The target is a PhzF family phenazine biosynthesis protein from Pseudomonadota, and the starting design is a 68-residue minibinder.

Target sequence: VQECGAGLVQIRQEHGRLAFAAPPMLRFGAPTADELDAALRMLGITADEVQAASWIDNGPGWLGIRLASAEQVLALNPARQWPTRMDVGVVGPYARGVGGASPAACEVRAFFSDHQGAIVEDPVTGSLNASLAQWLFATGVMDSDYVAAQGRCLGRDGRIFLTRDGTGQVWVGGTARTHVEGALSGL

Starting design: PSEYDVLLLALMYMDEPPSEPVWRIVDADDGERYAVVMVPDDDPDEFTVTIYREDGSLFAELEVEVVN

A model of the two together, with the target as the first chain:
């Protein structure tokens, strides 16, 4: 057992990419009606569009909301400001896979509050996709490994690969374009 | 943002664990850049990931174990 204050993370290689083990959820379960209503008002949608909602917090405090379709997710136009902290993840399925060689089964969008109360969208969110997968696998909404697409509304093409191994552990991998990289020498 | 958000972004461009010290700049959606430094341990199945905010402050330090 390591004594340092750093987190311990397992990774594995799969199909030419690396994936990390999804951390355990700290909070899960139905939100209150008031909690859900606040999130829906921030998102600008009504309860009749919601298939399911749950806390899926693995640290950031994600509230997960499942919509009926990826198209509904893509159509979201959230409030630009909100008076209370929001960390809301939204997922919706594609009727058919989208995206060439690694077709996505669902679309994911992540909205969170910055320090000034502005609602910001994250183009690729590892923590959210980890807890979404745990939730979707646990409830049987997903019964096999899947690919999530994220970031389309921000001009990105994020692909997140979600797998569940024989022990039930969820693994999170992905692909995207590199902005800047380098190797350290003499470290 | 969570350290897992930054980690995913750094790992997305890698085929295998680092065999030598490397760094990456990662643009997170909170409007901040992170420097991700990965340094192999003496154990080939372990490395340390240190994540710095743009101002140089420590955001997170992770000990990573490669599993099969």

All structures and binding outcomes here are computed, not measured.

The binder's first helix lies across target L18, F20 and V124 to S127. Its fourth strand pairs, backbone to backbone, with the target's G7 to I11, while its first strand runs beside target V180 to L184. Every mutation is in the binder and is made on the running best, initially the starting design.

## Variant 1: P17Q

Problem: The binder's loop residue P17 rests on target L18. How does predicted binding shift, if at all, with P17Q?

Solution: It shifts downward. Glutamine only grazes L18, and probably gives up both proline's nonpolar contact and its stiffening of the loop.

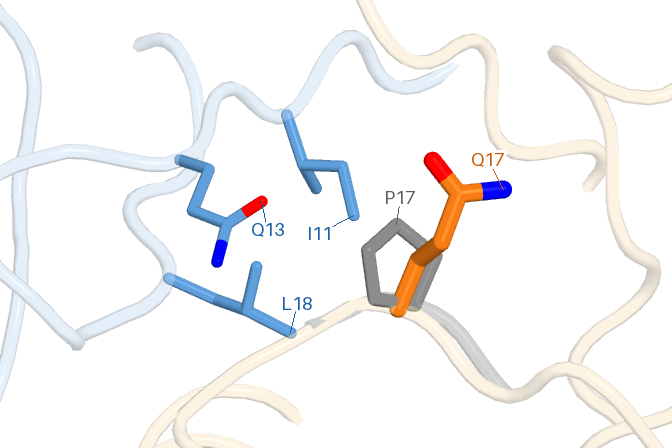
P17Q near target I11, Q13 and L18, with the old side chain gray, the new one orange and target residues blue. In every panel, a dashed line is a polar contact in that particular model; the text follows the consensus of the predictions, so the two can differ.

## Variant 2: L8G and V64I

Problem: Helix residue L8 touches target F20, G126, V172 and G173; V64, on the fourth strand, touches target V9 and I11. Is this variant predicted to at least match the running best?

Solution: No, it falls short. I64 keeps its partners, while glycine holds no stable contact. Lost leucine packing is a plausible cause, though the pair cannot settle that.

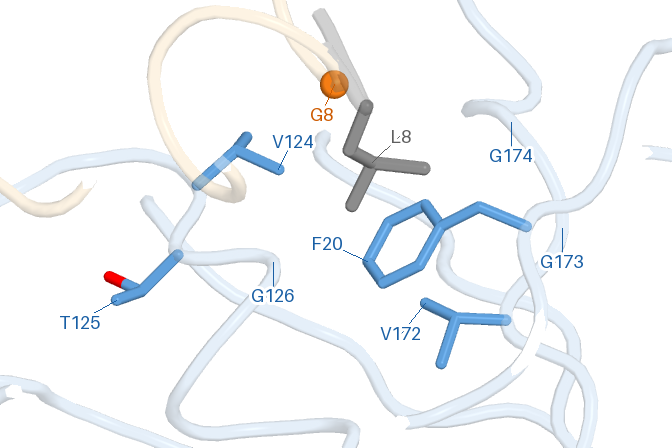
L8G near target F20, G126, V172 and G173.

## Variant 3: V64I

Problem: Binder V64 sits against target V9 and I11. Is V64I alone a predicted upgrade or downgrade?

Solution: A large upgrade, and the new running best. Isoleucine keeps the same partners, and its extra carbon probably fills this hydrophobic patch better while still suiting a strand. Binder L11 also gains contact with target F20, and binder E65 a hydrogen bond to target Q10.

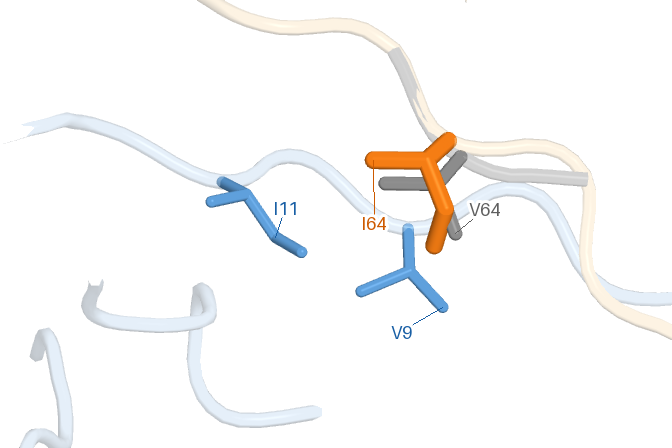
V64I beside target V9 and I11.

## Variant 4: E61V and V67S

Problem: Binder E61 pairs with target G7 through the backbone. Binder V67 does likewise with target I11 and also touches Q10, R12 and W171. With both mutations, is modelled binding tighter or looser?

Solution: Looser. The backbone bonds survive, but serine loses valine's packing, and the E65 bond to target Q10 disappears. V67S is the likelier cause, though neither mutation is isolated.

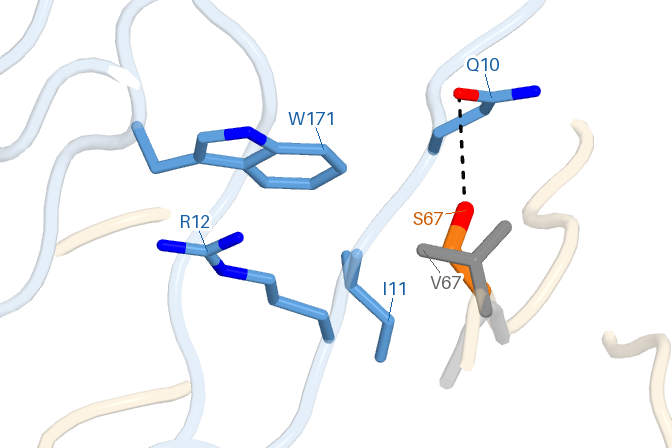
V67S near target Q10, I11, R12 and W171.

## Variant 5: L7K

Problem: Helix residue L7 leans on target F20. What is the predicted impact of L7K?

Solution: Strongly negative. The variant cannot be placed reliably on the target, so its contacts are unknown. A charge is probably costly in this nonpolar spot.

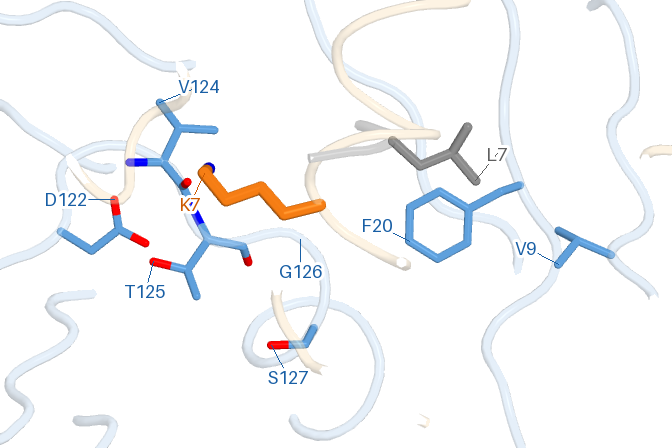
L7K laid onto the earlier design's pose, near target V9, F20 and V124 to S127.

## Variant 6: D29A

Problem: In the running best, loop residue D29 touches target P123 and forms a salt bridge with target R156. Is binding predicted to be better with D29A?

Solution: Yes, better, and D29A is carried forward. Alanine settles against target F112 and D122. Removing a negative charge near D122 may outweigh the loss of the salt bridge and of some helix packing.

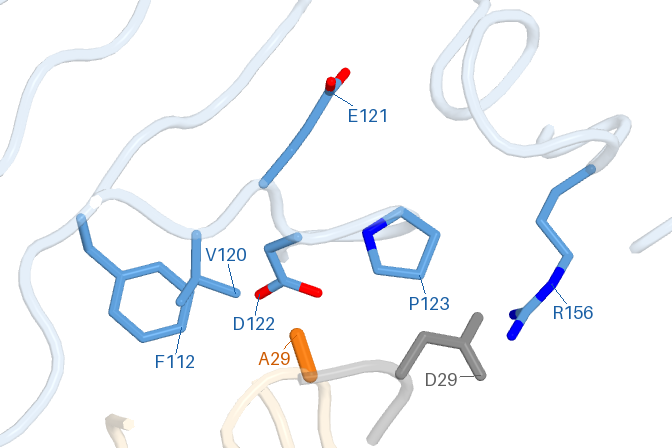
D29A near target F112, D122, P123 and R156.

## Variant 7: Y4W and V22Y

Problem: Helix residue Y4 contacts target V9, F20, P23 and S127; V22, on the first strand, has no lasting contact. How do these mutations shift predicted binding?

Solution: Hardly at all, so neither is kept. Tryptophan reaches the same partners and Y22 finds none, suggesting that either aromatic ring serves at position 4.

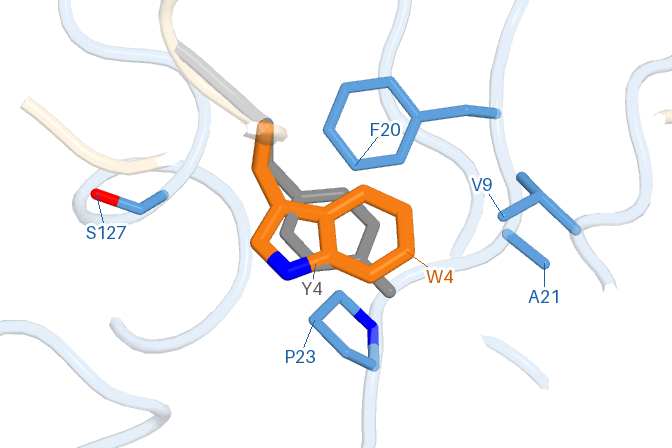
Y4W near target V9, F20, P23 and S127.

## Variant 8: D30L and I64W

Problem: Loop residue D30 touches target F112, and binder I64 touches target V9 and I11. Does this variant's predicted binding at least equal the running best's?

Solution: No, it falls far short. L30 adds contacts with target D114 and V120, and W64 keeps its partners, but binder E61 and E65 lose their bonds to target G7 and Q10. Tryptophan's bulk may disturb the strand pairing, although D30L could also contribute.

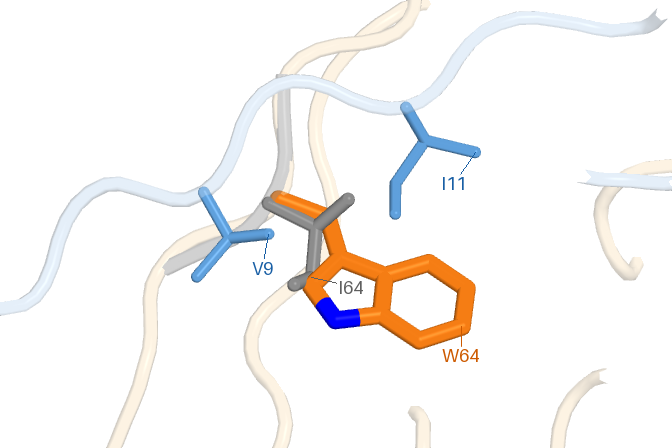
I64W beside target V9 and I11.

## Variant 9: V22D and W23E

Problem: Binder W23 originally lay against target V180, G182 and L184, but in the running best neither it nor V22 holds a stable contact. Is this variant a predicted upgrade or downgrade?

Solution: An upgrade, and both mutations are kept. Neither acidic residue makes a lasting contact, so the contacts do not explain the gain.

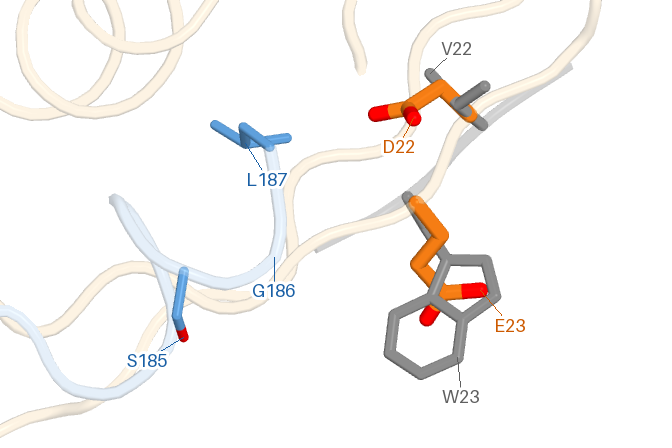
V22D and W23E near target S185, G186 and L187.

## Variant 10: E63H

Problem: On the fourth strand, E63 forms backbone hydrogen bonds with target G7 and V9. Does E63H tighten or loosen modelled binding?

Solution: Neither; it is about the same, and is not kept. Histidine preserves those bonds, which probably depend little on the side chain.

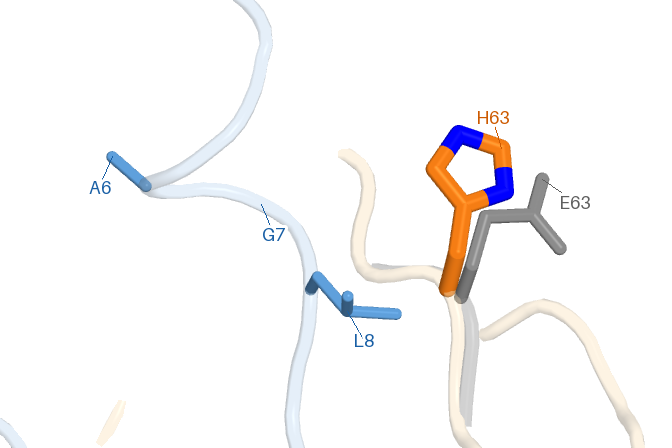
E63H near target A6, G7 and L8.

## Variant 11: L8G

Problem: Binder L8 now nestles against target F20, G126 and G173. What impact is L8G alone expected to have?

Solution: A negative one. Glycine merely brushes F20, and binder L7 loses that partner too. Glycine likely leaves a cavity and loosens the helix, which fits the loss in variant 2.

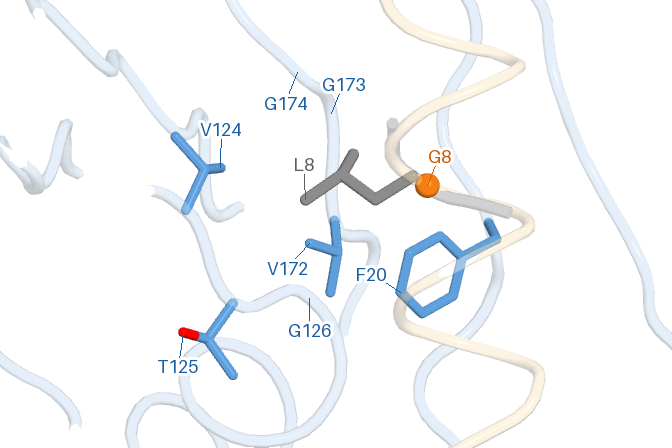
L8G near target F20, G126 and G173.

## Variant 12: E61R and E63H

Problem: Binder E61 bonds to target G7, and E63 to G7 and V9, all through the backbone. Do these mutations improve predicted binding?

Solution: No, it stays about the same, and neither is kept. H63 retains its bonds while R61 only skims G7, suggesting some tolerance at this end of the strand.

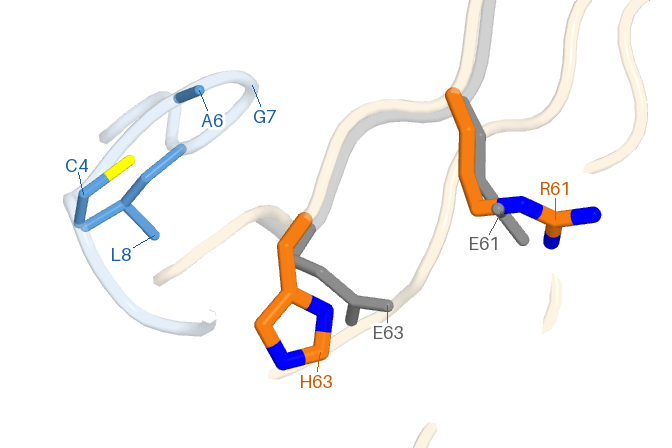
E61R and E63H near target C4, A6, G7 and L8.

## Variant 13: D5L

Problem: Helix residue D5 hydrogen-bonds to target S127 and the backbone of G126 and S127, but lies near the like-charged target D122. Which way does D5L shift predicted binding?

Solution: Sharply downward. Leucine cannot form those bonds, and binder L7, L9 and M12 lose packing as well. The aspartate apparently anchors the helix, which outweighs any repulsion.

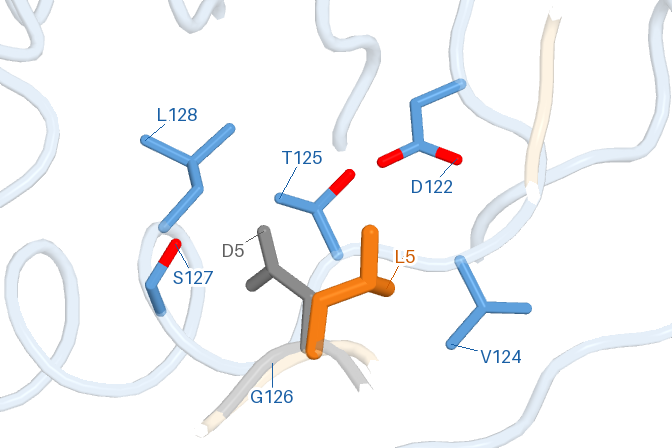
D5L near target D122 and V124 to L128.

## Variant 14: D15E and E16F

Problem: Loop residue D15 makes a backbone hydrogen bond to target Q13, and binder E16 grazes target Q13 and L18. Is this variant predicted to be at least as good as the running best?

Solution: No, it falls short. Both new residues make only glancing contact, the Q13 bond goes, and binder P17 leaves target L18. The loop may have shifted.

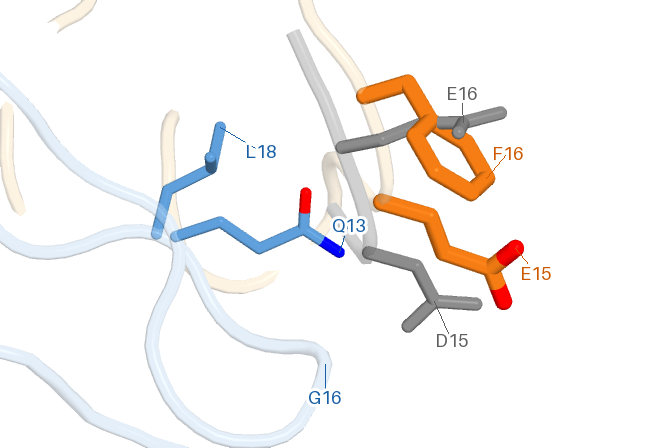
D15E and E16F near target Q13, G16 and L18.

## Variant 15: D15E

Problem: Binder D15 reaches target Q13 through its backbone. Is D15E alone a predicted upgrade or downgrade?

Solution: Neither; it is a sideways move and is not kept. Glutamate preserves the bond and the charge, so the previous loss probably stems from E16F or the combination.

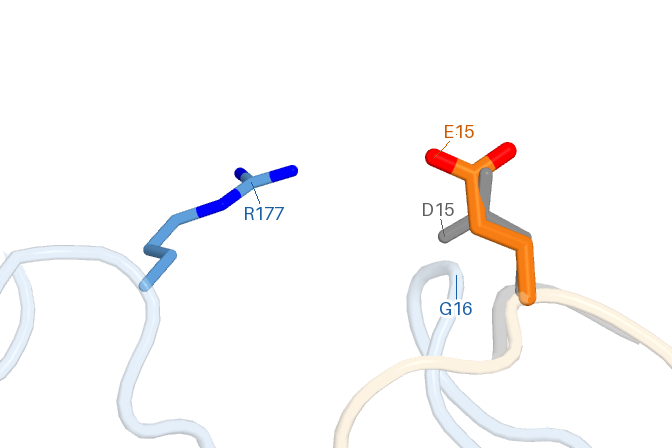
D15E near target G16 and R177.

## Variant 16: S19T

Problem: Loop residue S19 has no lasting target contact. With S19T, is modelled binding tighter or looser?

Solution: About the same, so serine stays. Threonine also finds no partner, which likely explains the indifference.

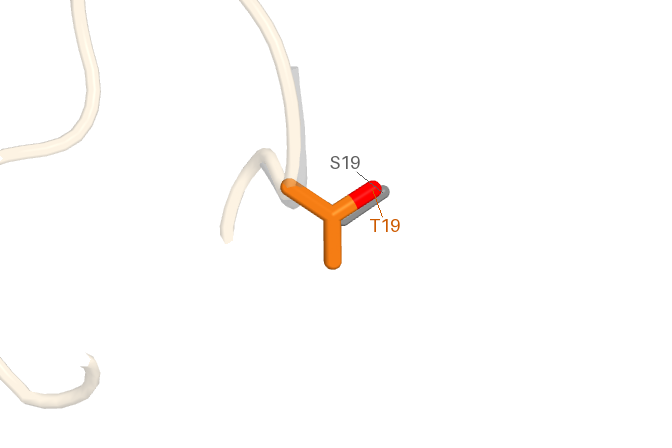
S19T, with no target residue close enough to draw.

## Variant 17: E61R

Problem: Binder E61 pairs its backbone with target G7. What is the predicted impact of E61R alone?

Solution: Negligible, and it is not kept. The backbone bond persists, so charge here seems to matter little.

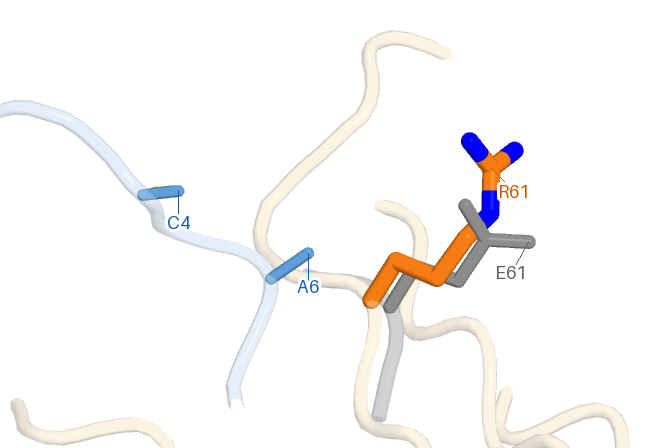
E61R near target C4 and A6.

## What the target wants

The best design is variant 9, which carries V22D, W23E, D29A and V64I and is predicted to bind far better than the start.

Final design: PSEYDVLLLALMYMDEPPSEPDERIVDAADGERYAVVMVPDDDPDEFTVTIYREDGSLFAELEIEVVN

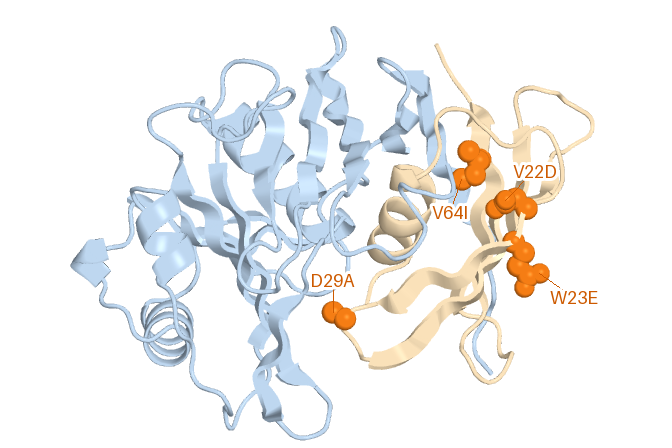
The final complex, with the target pale blue, the binder pale orange and side chains that differ from the start as orange spheres.

The predictions favor a helix held by both hydrogen bonds and hydrophobic packing: aspartate at binder position 5 for target G126 and S127, leucines at 7 and 8 against target F20, and an aromatic ring at 4. They also favor an intact strand pairing along target G7 to I11, with isoleucine at binder position 64 and probably valine at 67. The side chains at 61 and 63 appear more flexible in choice.

In the binder's loops, proline at 17 and alanine at 29 are preferred. Acidic residues at 22 and 23 help as a pair, for reasons that remain unclear.

The predictions argue against leucine at 5, lysine at 7, glycine at 8 and glutamine at 17. Bulky aromatics at 16 or 64 and serine at 67 also look risky, though each appears only alongside another mutation.